User: The target is the N-terminal domain of a resolvase from the Terrabacteria group.

Target sequence: MPRIRQITPGVTQLKRKKRVAAYARVSEECEVLLHSLSAQVSYYSTLIQNNPEWEYAGVYVDQGITGTSTAHRDGFNRLVADCNAGKIDMVLVKSISRFARDTVDCLNTTRHLKNLGIAVYFEREKINSLV

Starting minibinder: SFKEILEELSLKELKKYLYLLKILVREQVEENPGDPELVARILREGEKVFERFEEQIRKVENQ

Backbone model:
Amino acid sequence: MPRIRQITPGVTQLKRKKRVAAYARVSEECEVLLHSLSAQVSYYSTLIQNNPEWEYAGVYVDQGITGTSTAHRDGFNRLVADCNAGKIDMVLVKSISRFARDTVDCLNTTRHLKNLGIAVYFEREKINSLV
Amino acid sequence: SFKEILEELSLKELKKYLYLLKILVREQVEENPGDPELVARILREGEKVFERFEEQIRKVENQ
Repeated sequence: MPRIRQITPGVTQLKRKKRVAAYARVSEECEVLLHSLSAQVSYYSTLIQNNPEWEYAGVYVDQGITGTSTAHRDGFNRLVADCNAGKIDMVLVKSISRFARDTVDCLNTTRHLKNLGIAVYFEREKINSLV
Repeated sequence: SFKEILEELSLKELKKYLYLLKILVREQVEENPGDPELVARILREGEKVFERFEEQIRKVENQ
């Protein structure tokens, strides 16, 4: 009897991919806003989908400048809601200033996500909230 | 509460967050150069938070 050979690309998927979302905040200037929104969505979509260990969970976007405006946080609120629903394992963000309005907001949000087992990765600072 | 949040953090986490929060405060100041009252508030509130982190770090390091 010839030995049994398995020729099976992708048969052994032992673990679920990490579901990765990104959060971005862009300026309120109209022309710059359109370019910045498209660029941020494209950048993060490509970044996440190019990682074989990651599953794309979405890009969440808001307009406004940290700490100086009553910027709408609808994108952030949708991100947090999806985190609460168990849809996301990690959040990518360019920097801490794009993620948090102030120190208390940062601590409360990262603690909340930590309690759900959700990492926040701050790209500029190169810091993972859970490591 | 804020005190309870800090007490849940490891020494490594305390130092990591203190570093990140100092960056956050610096960037908030730089984003508001024409509003000195806002800048003063940002710095005052930030320093209160930093002092609490530093106090907790000292407490943990002395155990």

All structures and effects discussed here come from computation, not from experimental measurement.

What does Leu21Ala do to the binder?

Expert: Predicted affinity increases. Leu21, in helix 2, lies against the target's Thr103, Cys106 and Leu107, while alanine reaches only Thr103. Elsewhere, the binder's Phe2, Ile5 and Phe53 gain contacts with target Val104, Leu107 and Thr103, respectively, though some helix 2 contacts go. The smaller side chain may let the binder settle differently. This variant becomes the reference, the design to beat.

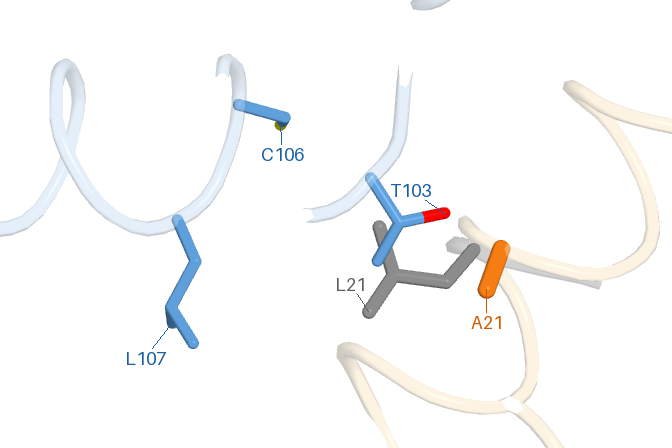
Leu21Ala beside target Thr103, Cys106 and Leu107, with the old side chain gray, the new one orange and target residues blue. Here and below, any dashes link polar atoms that lie close in one sampled model; the text goes by what most predictions agree on, which may be fewer bonds.

User: What about Lys16His?

Expert: This swap is predicted to impair binding. Lys16, in helix 2, touches target Ile127 and hydrogen-bonds to the backbone of Asn128, Ser129 and Val131. Histidine keeps only the Asn128 bond and rests against Val131, and binder Tyr17 loses its hydrogen bond to target Thr110. Those losses probably outweigh the gains elsewhere, so Lys16 stays.

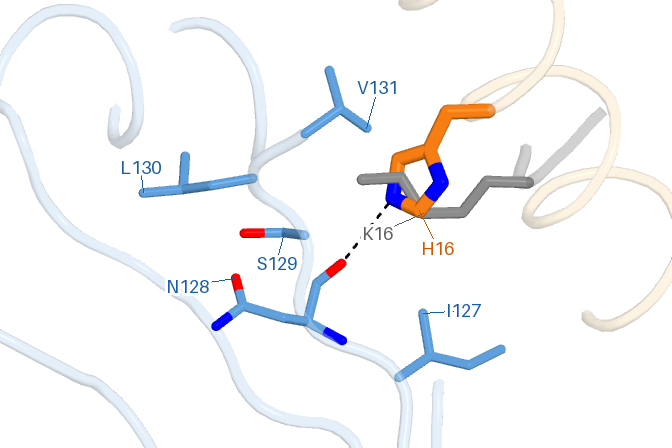
Lys16His with target residues Ile127 through Val131.

User: And Leu24Lys?

Expert: Predicted affinity decreases sharply, and the binder cannot be placed reliably. Leu24 nestles against the target's Ile96, Ser97 and Asp102. Burying a charge beside Ile96 is probably costly, even with an aspartate nearby. The reference keeps leucine.

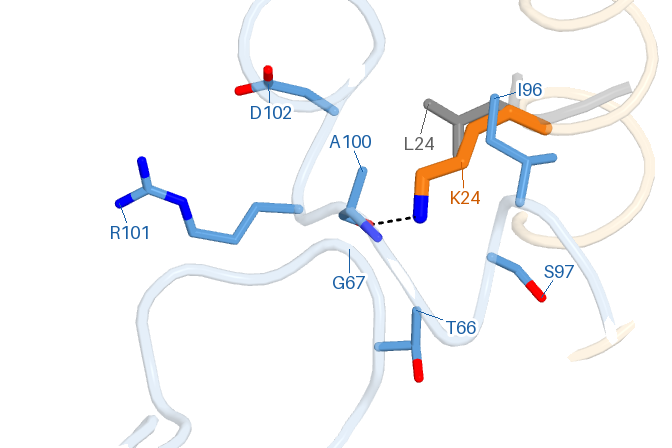
Leu24Lys with target residues including Ile96, Ser97 and Asp102.

User: How does Glu27Gln fare?

Expert: It is expected to reduce affinity and is not kept. Glu27, in helix 2, hydrogen-bonds to target Ser97 and forms a salt bridge with Arg124, but sits near the like-charged Glu125. Glutamine bonds to Glu125 and the Ser97 backbone while giving up the bridge. Binder Glu30 pairs with Arg124 instead, apparently without making up for that and other losses.

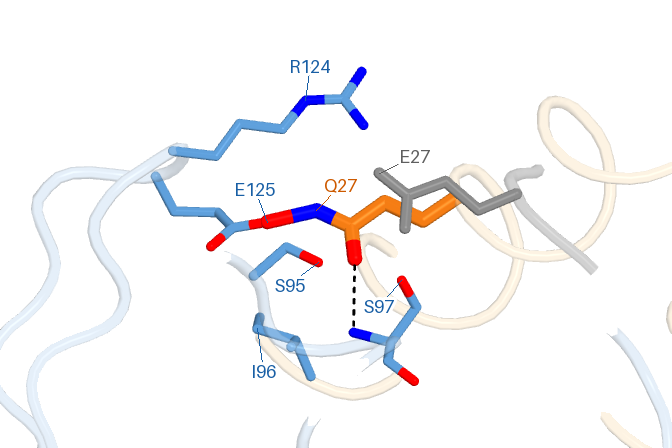
Glu27Gln near target Ser97, Arg124 and Glu125.

User: What happens with Glu31Tyr?

Expert: Predicted affinity is essentially unchanged. Glu31 only grazes the target's Ser97, and tyrosine reaches Ile65 instead. This far along helix 2, the extra contact seems to matter little. The reference stands.

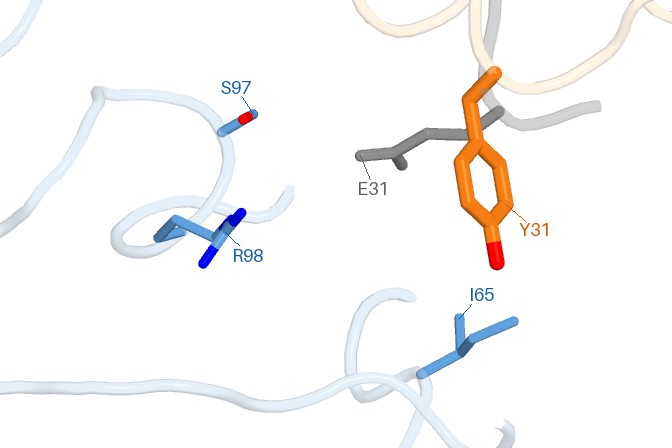
Glu31Tyr with target Ile65, Ser97 and Arg98.

User: The next step is Tyr19Lys + Leu20Ile + Ala21Leu. What is the result?

Expert: The combination is predicted to improve binding and becomes the reference. Tyr19 lies against target Glu125 and Ile127, whereas lysine just brushes Ile127. Ile20 retains leucine's contacts with Ile96 and Ile127 but drops Phe122 and Glu125. The restored Leu21 reaches Cys106 as well as Thr103. No single swap can take the credit, but alanine at 21 is evidently not essential.

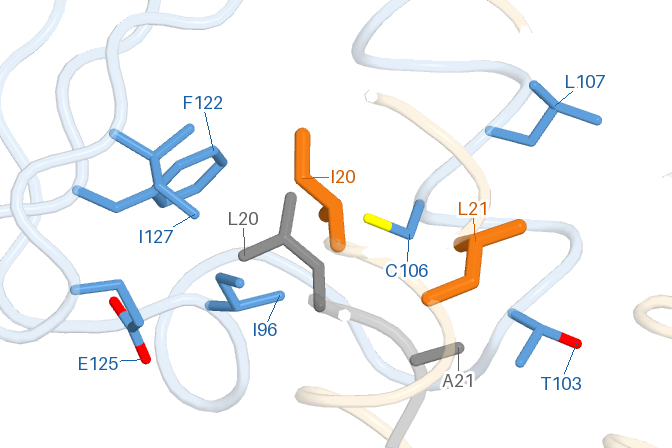
Leu20Ile and Ala21Leu with target residues including Ile96, Thr103, Cys106 and Ile127.

User: What does Tyr17Lys do?

Expert: A large drop in affinity is predicted, with no trustworthy bound arrangement. Tyr17, in helix 2, covers Leu107 and Thr110 on a target helix. Lysine probably cannot replace that broad ring, and it would bring positive charge near the target's Arg111 and Lys114. Tyrosine stays.

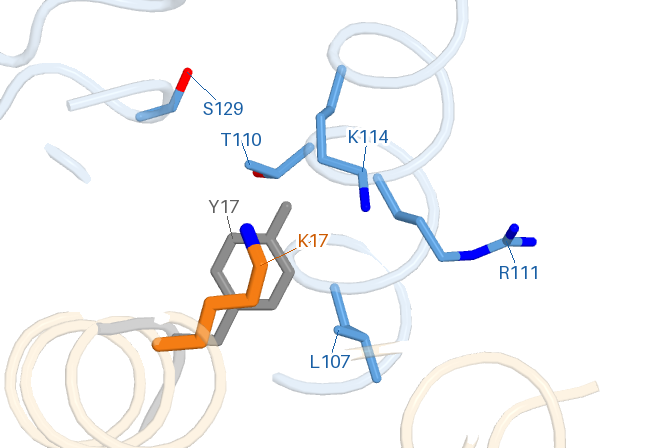
Tyr17Lys, laid onto the earlier design's pose, near target Leu107, Thr110, Arg111 and Lys114.

User: How about Lys19Asp + Glu27Met + Val49Ile?

Expert: Together they are expected to reduce affinity greatly, and the complex becomes uncertain. In the reference, Lys19 hardly meets target Ile127, Glu27 hydrogen-bonds to Ser97, and Val49 in helix 3 touches Thr103. Methionine would forfeit those bonds, aspartate could repel target Glu125, and isoleucine might crowd Thr103. Their effects cannot be separated, and none is kept.

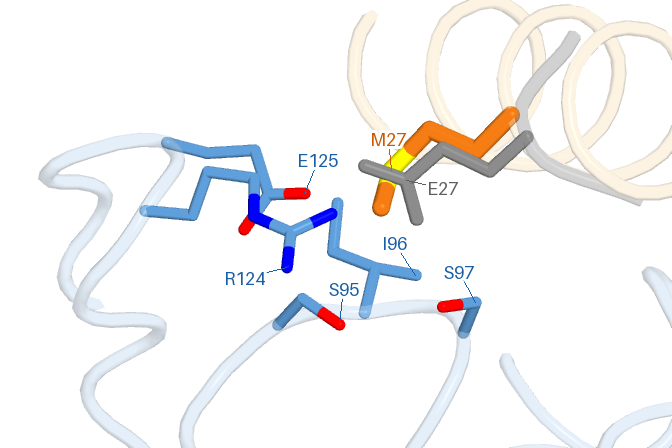
Glu27Met near target Ser97, Arg124 and Glu125.

User: And Gln28Asp?

Expert: Predicted affinity falls steeply, leaving no dependable placement. Gln28, in helix 2, hydrogen-bonds to the backbone of target Arg101. Aspartate is shorter and would put a negative charge near the target's Asp102, which may be the problem. Gln28 remains.

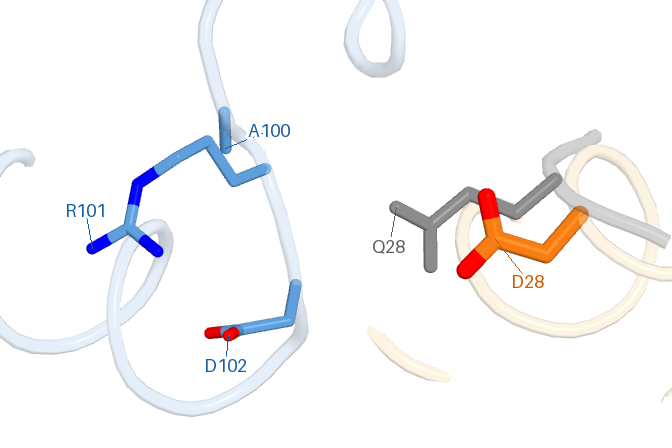
Gln28Asp beside target Ala100, Arg101 and Asp102.

User: What does Glu27Gln do on the current reference?

Expert: Here it is predicted to improve binding, and it is carried forward. In this design Glu27 has no salt bridge to target Arg124 to lose, yet still sits near Glu125. Glutamine preserves the hydrogen bonds to Ser97 and replaces the likely repulsion with a bond to Glu125. That difference in starting contacts plausibly explains the reversal.

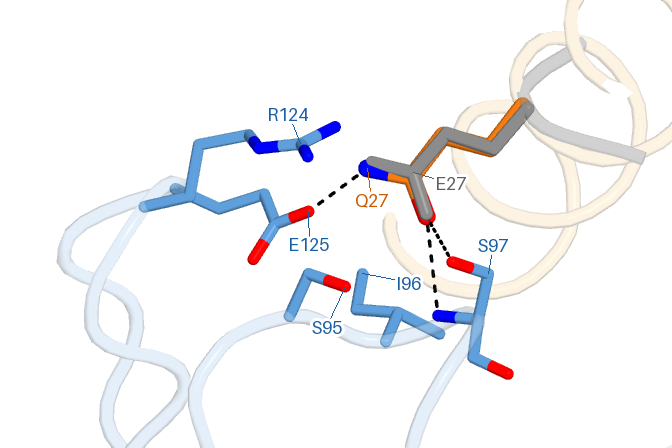
Glu27Gln with target Ile96, Ser97, Arg124 and Glu125.

User: What about Phe2His?

Expert: This is expected to reduce affinity substantially. Phe2, in helix 1, leans on the target's Leu107, while histidine meets Val104 instead. The smaller, more polar ring probably leaves that hydrophobic spot less well covered. Phenylalanine is retained.

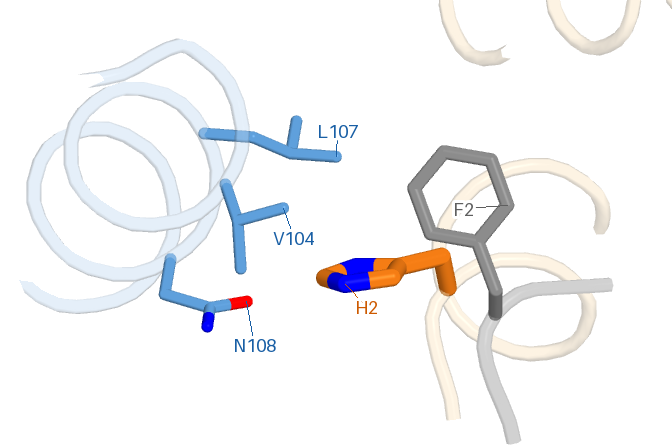
Phe2His near target Val104, Leu107 and Asn108.

User: How does Gln28Leu compare?

Expert: Predicted affinity hardly moves. Leucine loses the hydrogen bond to the target's Arg101 backbone and only skims Ser97, Arg101 and Asp102. The bond thus seems dispensable, which points to charge as aspartate's fault. The reference keeps Gln28.

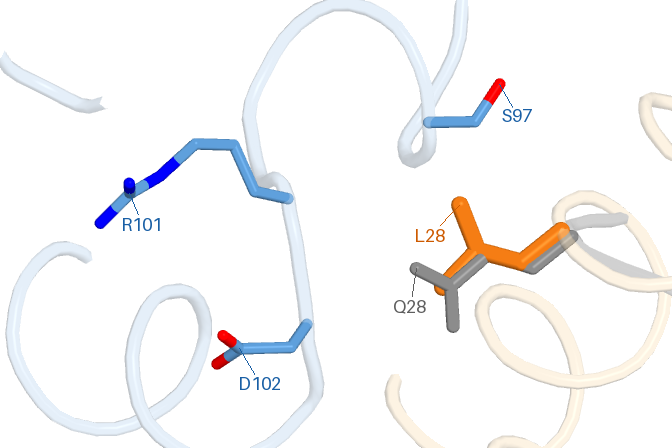
Gln28Leu beside target Ser97, Arg101 and Asp102.

User: And Leu21Tyr?

Expert: It is predicted to impair binding severely, and no reliable complex emerges. Leu21 fits against target Thr103 and Cys106. Since both alanine and leucine are accommodated here, tyrosine is probably too bulky. Leucine stays.

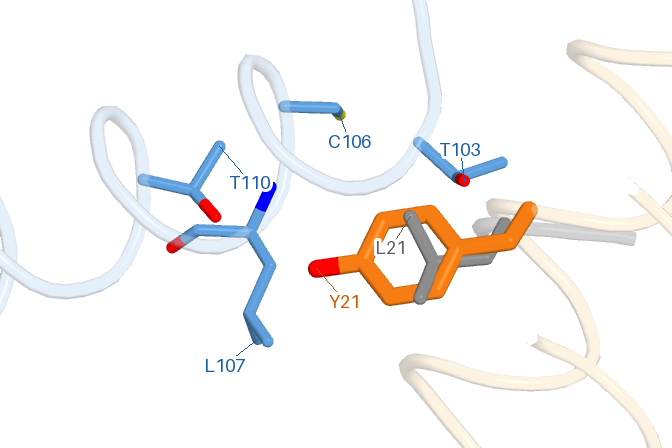
Leu21Tyr with target Thr103, Cys106, Leu107 and Thr110.

User: What comes of Val49Tyr?

Expert: Predicted affinity decreases markedly. Val49 sits against the target's Thr103, whereas tyrosine contacts Val104 instead. The large ring probably does not fit where valine does, so the swap is dropped.

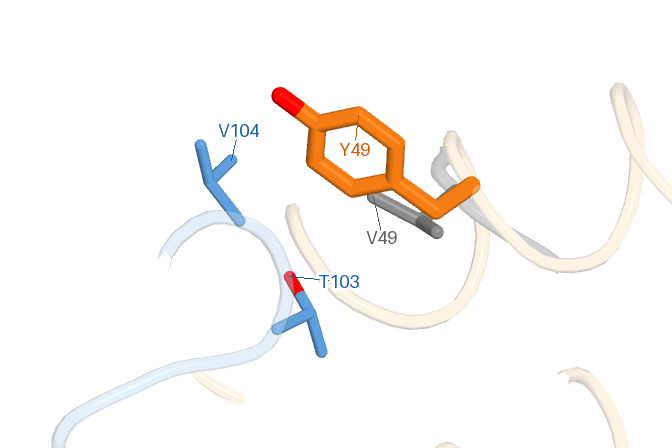
Val49Tyr beside target Thr103 and Val104.

User: What about Ile5Asp + Lys16Met + Gln28Leu?

Expert: This set is expected to reduce affinity and is not adopted. Asp5, in helix 1, gains a salt bridge with target Arg111 but loses isoleucine's contact with Leu107. Met16 still touches Ser129 and Val131, without lysine's backbone hydrogen bonds. Leu28 again gives up the Arg101 bond. That swap is about neutral alone, so suspicion falls on the other two.

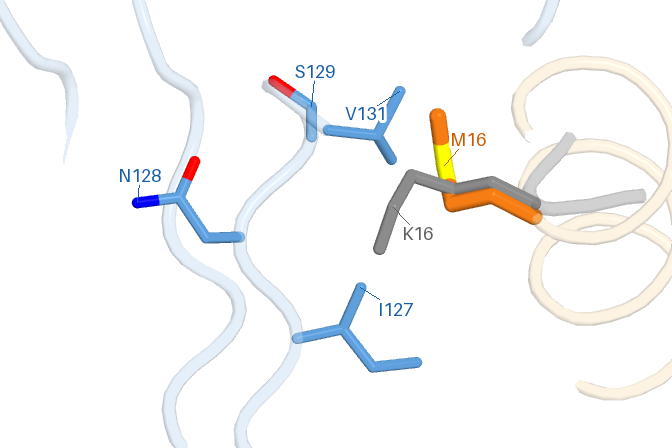
Lys16Met with target Ile127, Asn128, Ser129 and Val131.

User: What does Ile20Val do?

Expert: A large decrease in affinity is predicted. Both side chains touch the target's Ile96 and Ile127, so the contacts do not explain it. Valine, one carbon smaller, may fill this hydrophobic site less completely. Ile20 stays.

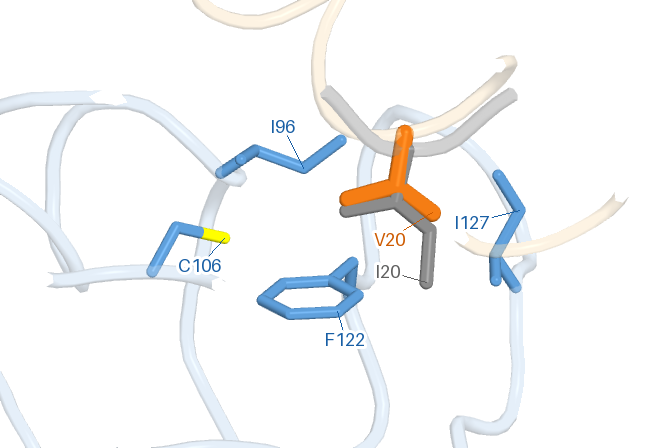
Ile20Val among target Ile96, Cys106, Phe122 and Ile127.

User: How does Lys16His fare on this reference?

Expert: Predicted affinity increases, making this the new reference. Histidine keeps the hydrogen bond to the target's Asn128 backbone and the contact with Val131, but loses the Val131 backbone bond and the contact with Ser129. Binder Lys12 and Glu13 now also touch Val131, while Tyr17 leaves target Thr110 and Arg111. Unlike before, lysine has no Ser129 bond or Ile127 contact to surrender, which may tip the balance.

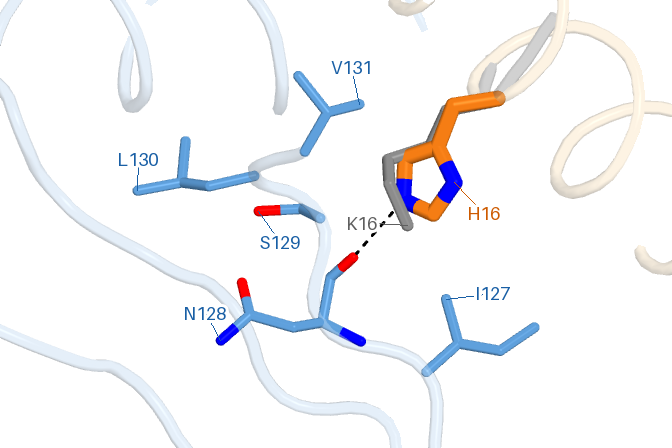
Lys16His beside target Asn128, Ser129 and Val131.

User: And Ile5His?

Expert: The swap is predicted to impair binding. Ile5 lies against target Leu107 and Arg111. Histidine hydrogen-bonds to Arg111 but leaves Leu107, and binder Glu8 loses its salt bridge with Arg111. The new bond apparently cannot repay those losses, so isoleucine stays.

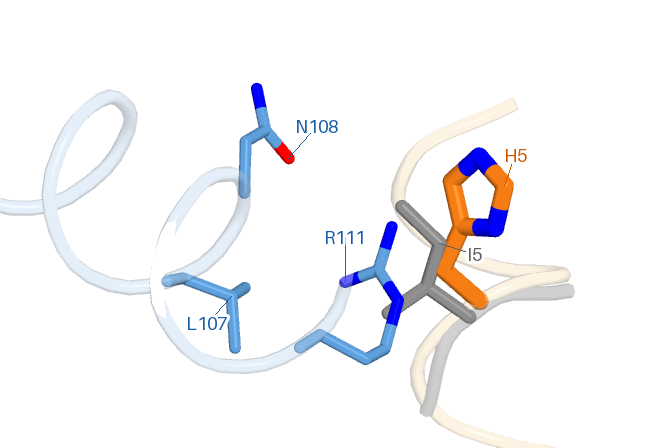
Ile5His near target Leu107, Asn108 and Arg111.

User: What about Gln27Ser?

Expert: Expected affinity stays about level. Serine gives up glutamine's hydrogen bonds to target Ser97 and Glu125 and makes only faint contact there. This suggests that glutamine's earlier advantage owes more to removing a charge than to its bonds. The reference is unchanged.

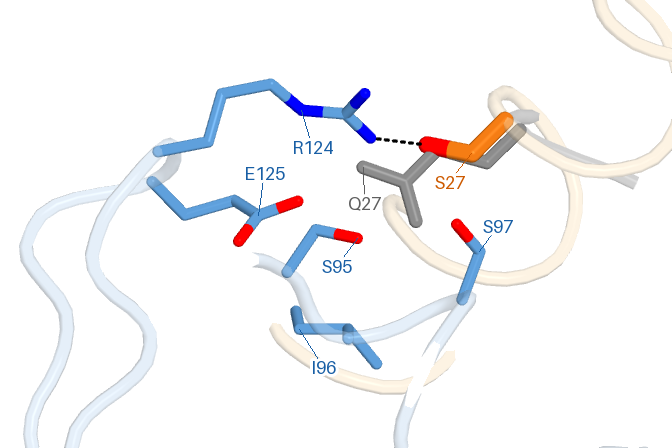
Gln27Ser near target Ser97, Arg124 and Glu125.

User: Which design comes out best overall?

Expert: The one carrying Lys16His + Tyr19Lys + Leu20Ile + Glu27Gln, with position 21 back at leucine. Its predicted affinity is far higher than the starting design's, and its interface is modelled with confidence.

Final sequence: SFKEILEELSLKELKHYLKILKILVRQQVEENPGDPELVARILREGEKVFERFEEQIRKVENQ

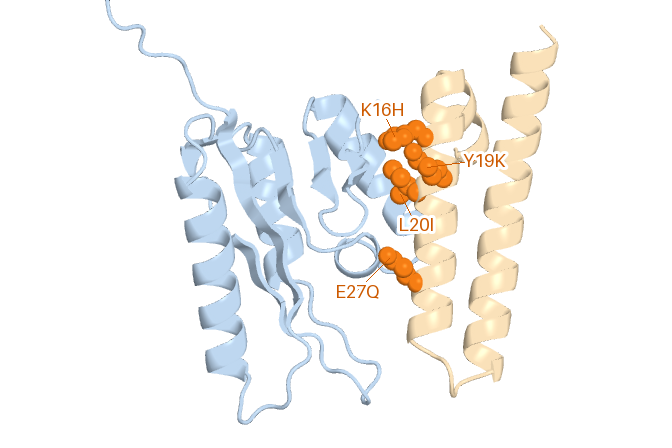
The final complex, with the target pale blue, the binder pale orange and side chains that differ from the start as orange spheres.

User: What does this target want from a binder?

Expert: The predictions favor a closely fitted hydrophobic core along binder helix 2. Ile20 covers target Ile96 and Ile127, Leu24 spans Ile96 to Cys106 across the site, and Leu21 meets Thr103 and Cys106. They disfavor valine at 20, lysine at 24 and tyrosine at 21, although alanine at 21 can serve.

Target Leu107 is best covered by nonpolar or aromatic side chains: the binder's Phe2, Ile5, Tyr17 and Phe53. Histidine at 2 or 5 and lysine at 17 all lower predicted affinity. Binder position 49, against target Thr103, suits compact valine over tyrosine.

At the polar rim, binder Glu8 and Glu13 pair with target Arg111 and Lys114, though neither is varied here. Position 16 appears to suit a hydrogen-bonding residue facing the target's Asn128 backbone, with histidine or lysine preferred depending on the surroundings. Position 27 favors neutral glutamine or serine near target Glu125, unless a glutamate there can pair with Arg124. Position 31 accepts glutamate or tyrosine, and position 28 accepts glutamine or leucine, but the predictions argue against aspartate at 28, beside the target's Asp102.